Side-chain changes in a nanobody directed at MRA_1997

The target is the UPF0235 protein MRA_1997 of Mycobacterium tuberculosis.

Target sequence: MTDSVVVRVKPGSHKGPLVEVGPNGELIIYVREPAIDGKANDAVTRLLAAHLQLPKSRVKLVSGATSRFKRFRLSR

Starting nanobody, numbered sequentially along the chain: QLQLVESGGGLVQAGGSMRLSCAASGTSTRYVMGWHRQAPGKQRELVAKIYKERPDYDDSVKGRFTISRDNTKNTVYLQMNSLKVEDTAVYYCAAGYGGLSNALYWGQGTQVTVSS

Predicted starting complex, target first:
């Protein structure tokens, strides 16, 4: 069973907070927070956890901290 | 929360046909849905996926397998024609995002055995 997911992040977006599935099935997360420091990453983590109906503590960013494409590990 | 249940597997002679079904416990339309298979001693591999009405297939099954779905039943199908012995595997229904390499939800699997 896989326990990771890749998301495409749109930081600094007035469209946020929003989770979409794009035309090719990709997961896209919009956040209002800017792409500086950990603020956008924390917001994405919260929104992803809510979307997957998991506690935030079960969703961990594991790669892509400075990238618009971020990989998260899920503990279920 | 999505549960996936496969059915339709079994024994079939080479050249034959078989249809697998995967019933989802809830709304599945927001996911990429697909089928993986794992032959003995081999890595699990993606066979086919579908997002909305756009299917995509592994080259080894193109022209022989067709993935489809019925959103009113939350069910995905894999029609397998012209079966070969090398198609023998456990077939797993999967749901997730993108290319489905890291699916979020998996079924228990159904055995397909193709005899010569």

All structures and changes in binding described here are computed predictions, and none has been measured.

Design 1. Against the target, the Y97T variant is predicted to perform worse than the starting binder, which remains the incumbent. Tyr97, in the binder's CDR3 loop, lies against target strand residues Val21 and Leu27 and hydrogen-bonds to His51 in a target helix. The variant cannot be placed reliably. Threonine keeps a hydroxyl but is probably too short to bridge these partners.

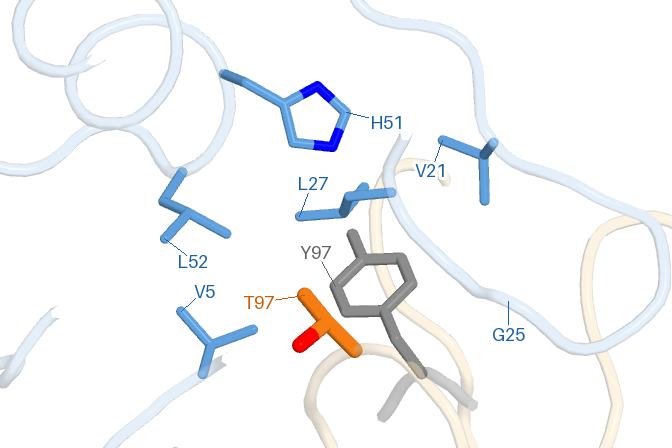
Y97T near target Val21, Leu27 and His51, with the old side chain gray, the new one orange and target residues blue. Dashes in these pictures mark polar contacts in a single prediction; the discussion ignores those that don't recur across predictions.

Design 2. Y97M and A103H in the binder are predicted to weaken binding. Methionine is hydrophobic but lacks the hydroxyl of Tyr97, while histidine enlarges a CDR3 alanine that only grazes target Thr2. No dependable structure emerges to show which change matters.

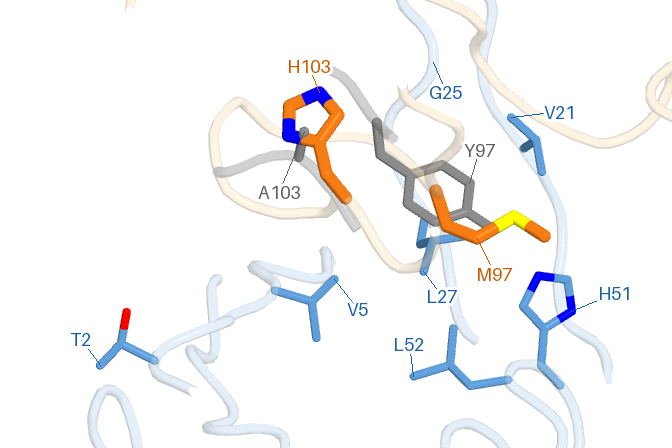
Y97M and A103H with target Thr2, Val21, Leu27 and His51.

Design 3. The variant carrying Y97W and N102L is expected to associate less readily than the incumbent. Binder Asn102, in CDR3, touches and hydrogen-bonds to target Thr2. A leucine side chain cannot make that bond, and tryptophan removes the Tyr97 hydroxyl. Lost polar contacts are a plausible cause, although the variant's geometry is uncertain.

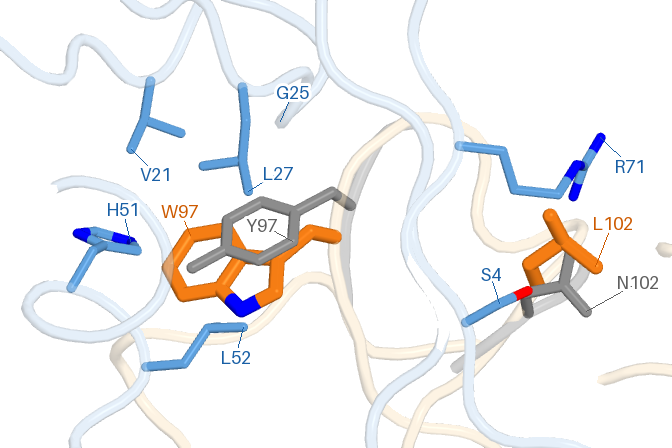
Y97W and N102L with target Ser4, Val21, His51 and Arg71.

Design 4. In the calculation, Y51F with N102S appears to boost binding. In the binder's CDR2, Phe51 covers target Val21, Pro23, Asn24 and Gly25 just as tyrosine does, suggesting that the hydroxyl is dispensable. Binder position 102 leaves target Thr2, and the compact serine hydrogen-bonds to target Arg71 and to both the backbone and side chain of target Ser4.

Binder Ala103 also gains a backbone bond to that Ser4, while binder Tyr92 and Tyr97 meet target Met1 and Val5, respectively. The new polar network may explain the gain, but neither change is tested alone. Both are carried forward.

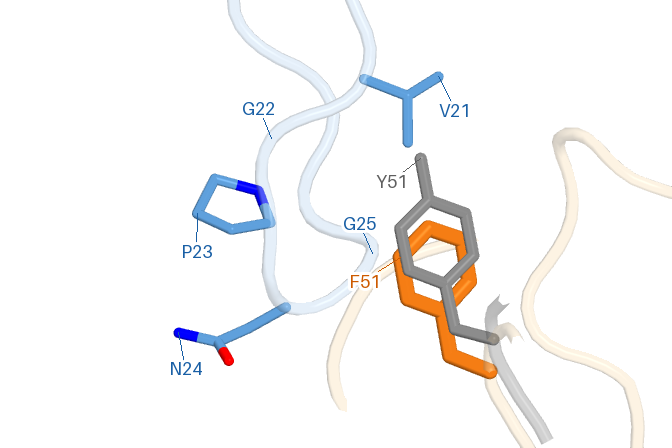
Y51F beside the target segment from Val21 to Gly25.

Design 5. Consider F51Q with G98H. The pair is predicted to hurt binding severely, and no reliable complex is obtained. Glutamine removes the binder's ring from the target loop around Pro23. Histidine may crowd the spot where binder Gly98, in CDR3, forms a backbone-to-backbone hydrogen bond with target Gly25.

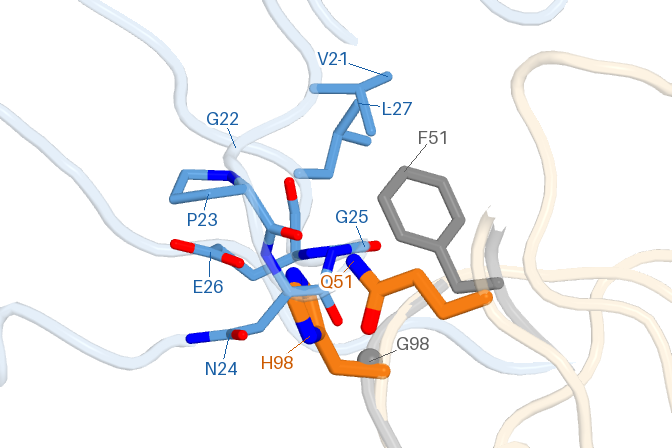
F51Q and G98H laid onto the earlier design's pose, beside target Val21 to Leu27.

Design 6. The variant with R54W and L104Y is predicted to perform far worse than the incumbent. Binder Arg54, in CDR2, hydrogen-bonds to the backbone of target Pro23. Binder Leu104, in CDR3, nestles among target Val5, Leu52 and Leu74, with its backbone bonded to target Arg76. Rigid rings may suit neither site, but the variant's placement is too uncertain to tell.

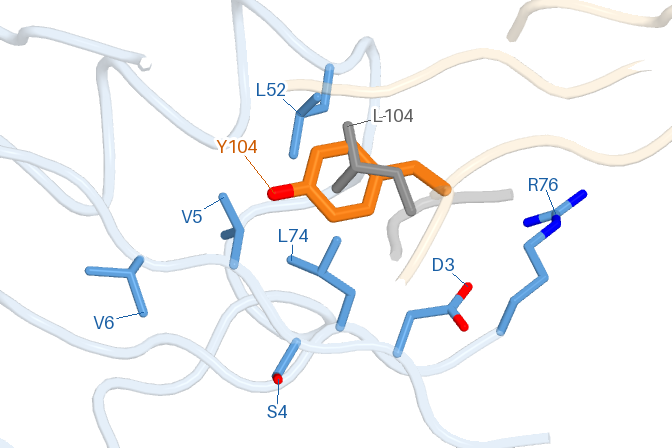
L104Y among target Val5, Leu52, Leu74 and Arg76.

Design 7. G98Y in the binder weakens computed binding. The backbone bond to target Gly25 survives, and the new ring rests on target Glu26. Elsewhere, however, binder Tyr97 loses contact with target Val5, and binder Ser102 and Ala103 lose their respective bonds to target Arg71 and Ser4. The added bulk seems to buy one local contact at the expense of the wider CDR3 fit.

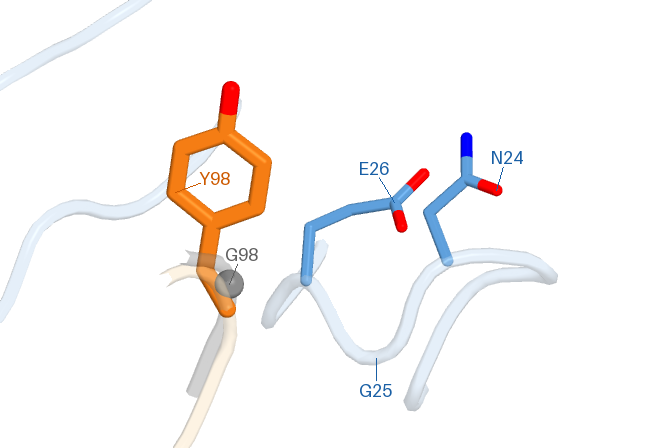
G98Y beside target Asn24, Gly25 and Glu26.

Design 8. With V32L and Y105W, the binder is expected to associate far less readily. Its Val32, in CDR1, sits against target Gly25, and its Tyr105, in CDR3, against target Arg76. Both replacements are larger and may overfill these contacts, though there is no trustworthy structure to confirm it.

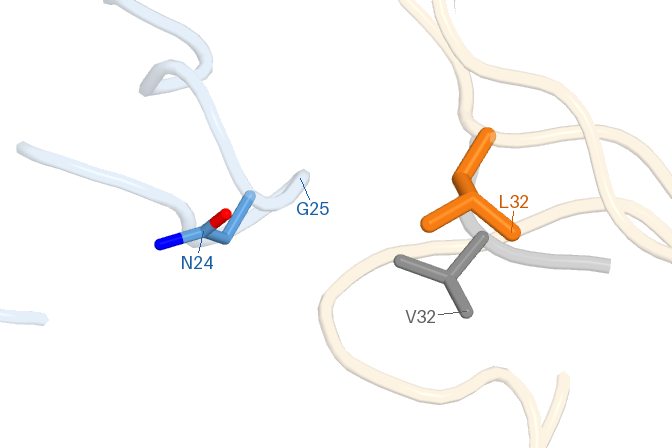
V32L beside target Asn24 and Gly25.

Design 9. In the model, F51L with A103H appears to compromise binding greatly. Leucine lacks the flat face that binder Phe51 presents to the target loop, and histidine adds bulk where binder Ala103 pairs with the backbone of target Ser4. Either could be responsible, and the new contacts remain unresolved.

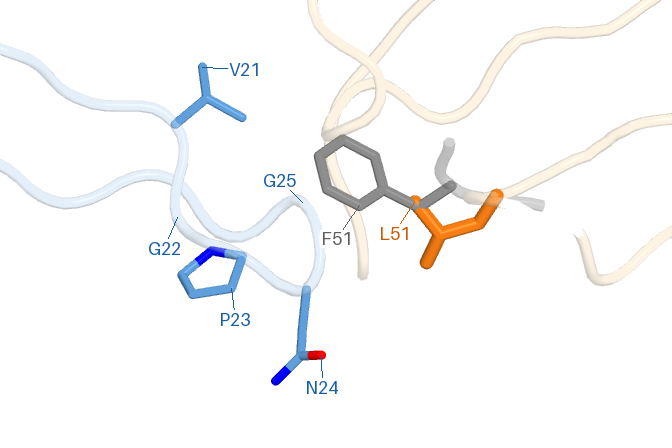
F51L facing target Val21, Pro23, Asn24 and Gly25.

Design 10. Take F51H with G98Y. Together they are predicted to hurt binding severely, leaving no well-defined complex. G98Y is already unfavorable alone. The larger loss here suggests that a smaller, polar ring also substitutes poorly for binder Phe51 against target Val21 and Pro23.

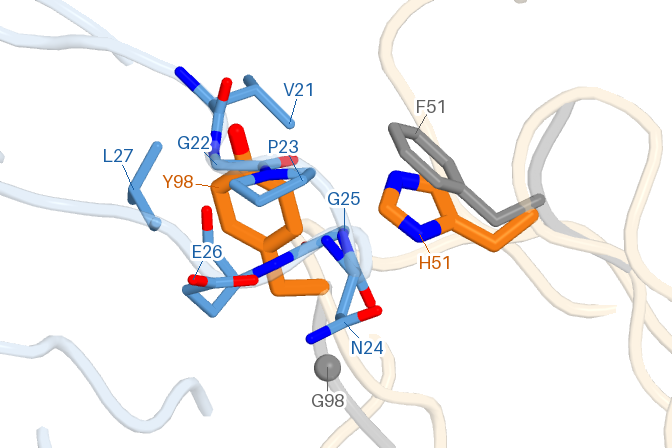
F51H and G98Y laid onto the earlier design's pose, beside target Val21 to Leu27.

Design 11. Against the target, the Y97W and L104Y variant is predicted to perform worse than the incumbent. Binder Trp97 keeps the tyrosine's packing and adds target Leu52, but forfeits the bond to target His51. Binder Tyr104 still touches target Leu52 and Leu74, loses Val5, and bonds to Arg76 through its side chain instead of its backbone. The bonds from binder Ser102 to target Arg71 and from binder Ala103 to target Ser4 also disappear. Larger rings apparently disturb the loop's polar contacts.

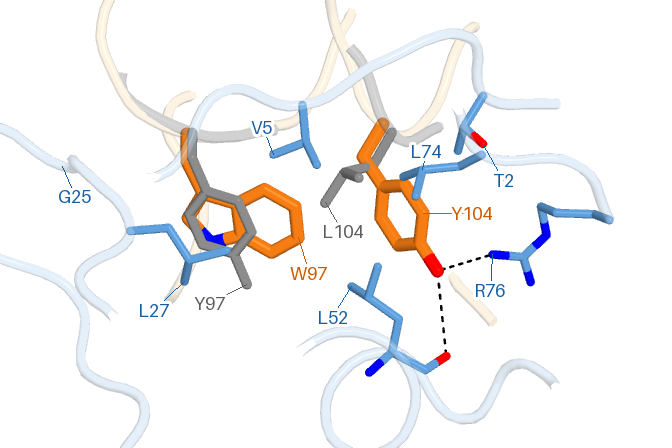
Y97W and L104Y with target Val5, Leu27, Leu52, Leu74 and Arg76.

Design 12. R30W and L104F in the binder greatly weaken predicted binding. Binder Arg30, in CDR1, only brushes target Val21 and His51, whereas binder Leu104 occupies the target's hydrophobic patch. The variant has no credible placement. Poor tolerance of a ring at 104 would agree with designs 6 and 11, but R30W may contribute.

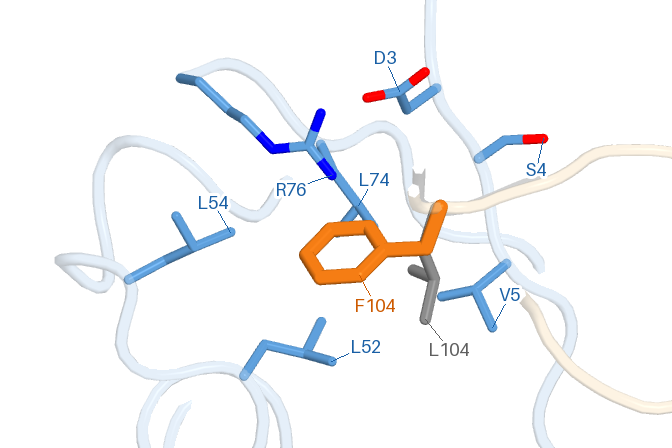
L104F among target Val5, Leu52, Leu74 and Arg76.

Design 13. The R30E variant is expected to associate more readily, and it becomes the incumbent. Binder Glu30, like the arginine, makes only glancing contact with target Val21 and His51, so the contacts do not explain the gain. A shorter, negatively charged side chain may be better suited to the histidine's surroundings.

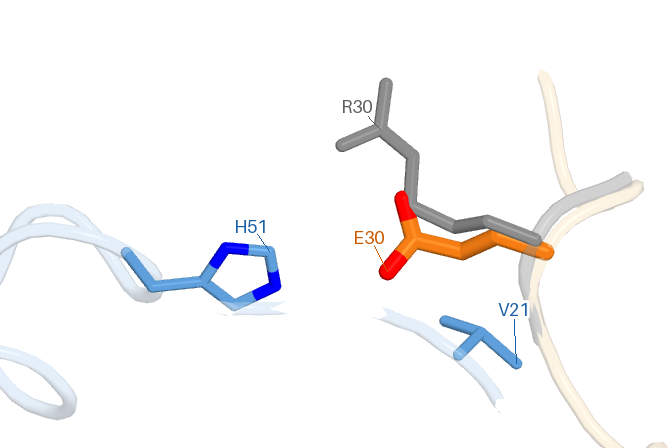
R30E near target Val21 and His51.

Design 14. In the calculation, P55T appears to be neutral, and it is not kept. Neither residue at this binder CDR2 position touches the target consistently. Relative to the incumbent's model, binder Ser102 regains a bond to the target Ser4 backbone, binder Leu104 regains target Leu74, and binder Trp106 bonds to target Asp3. Extra contacts in a model need not improve the prediction.

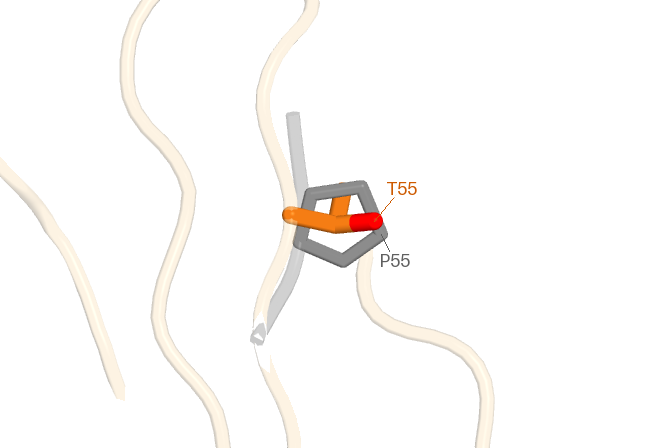
P55T, with no target residue close enough to be drawn.

Design 15. Consider S28A with L104I. The pair is predicted to help binding, and both changes are kept. Binder position 28, in CDR1, has no persistent target contact before or after. Binder Ile104 retains target Val5, Leu52 and the backbone bond to Arg76, and reaches Leu74, which leucine misses in the incumbent's model.

Binder Gln1, in the framework, gains bonds to the backbones of target Leu52 and Gln53, and binder Ser102 recovers its bond to the target Ser4 backbone. Isoleucine's branching may fit the patch better, although its effect cannot be separated from that of S28A.

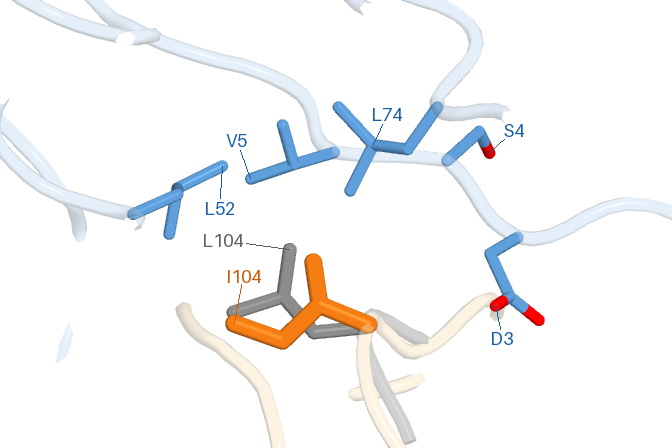
L104I among target Val5, Leu52 and Leu74.

Design 16. The variant with R54L and G98I is predicted to perform far worse than the incumbent. Leucine cannot reproduce the side-chain bond from binder Arg54 to the target Pro23 backbone, and isoleucine may hinder the close approach of binder residue 98 to target Gly25. Without a reliable complex, both explanations are tentative.

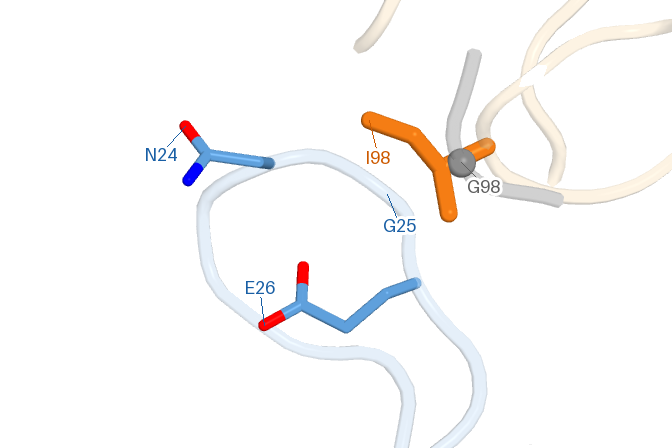
G98I beside target Asn24, Gly25 and Glu26.

Design 17. F51K and Y97L in the binder greatly weaken predicted binding, and the variant's contacts are uncertain. Both rings bordering target Val21 are removed, along with the hydroxyl that bonds to target His51. A charged lysine and a shorter leucine probably cannot replace them.

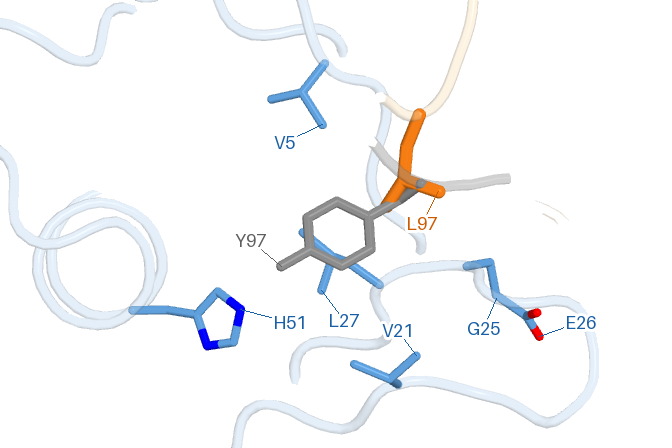
Y97L near target Val21, Leu27 and His51.

The best binder overall is design 15, which carries S28A, R30E, Y51F, N102S and L104I. It is predicted to bind far better than the starting nanobody, with moderate confidence in the modelled interface.

Final sequence: QLQLVESGGGLVQAGGSMRLSCAASGTATEYVMGWHRQAPGKQRELVAKIFKERPDYDDSVKGRFTISRDNTKNTVYLQMNSLKVEDTAVYYCAAGYGGLSSAIYWGQGTQVTVSS

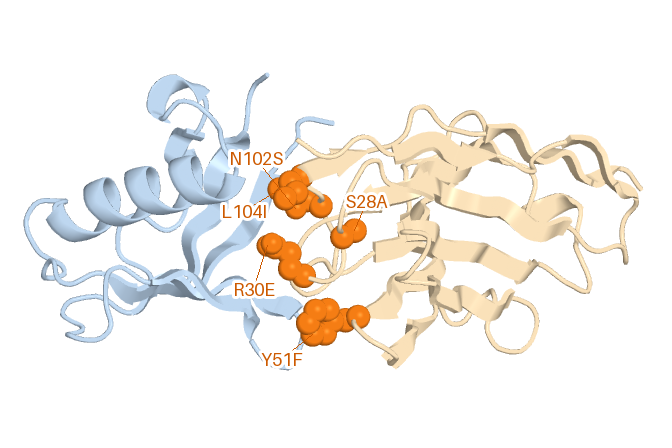
The final complex, with the target pale blue, the binder pale orange and side chains that differ from the start as orange spheres.

The predictions favor a binder whose CDR3 combines hydrophobic packing with hydrogen bonds. Tyrosine at 97 serves both purposes, against target Val21, Leu27 and His51. A branched aliphatic residue at 104, here isoleucine, suits target Val5, Leu52 and Leu74. Between them, the binder's residues at the interface are best kept small: Gly98 pairs with target Gly25, Ser102 bonds to target Ser4 and Arg71, and Ala103 pairs with that Ser4.

Along target Val21 to Gly25, the favored binder offers a phenyl ring at 51, valine at 32 and a hydrogen-bonding arginine at 54. Its Tyr105 rests on target Arg76. Glutamate is preferred to arginine at binder position 30, and bonds to target His51 in the final model.

The predictions discourage shortening Tyr97 or enlarging Gly98, each of which is unfavorable as a single change. Paired changes also argue, less directly, against a ring at 104, histidine at 103 and loss of the phenyl ring at 51.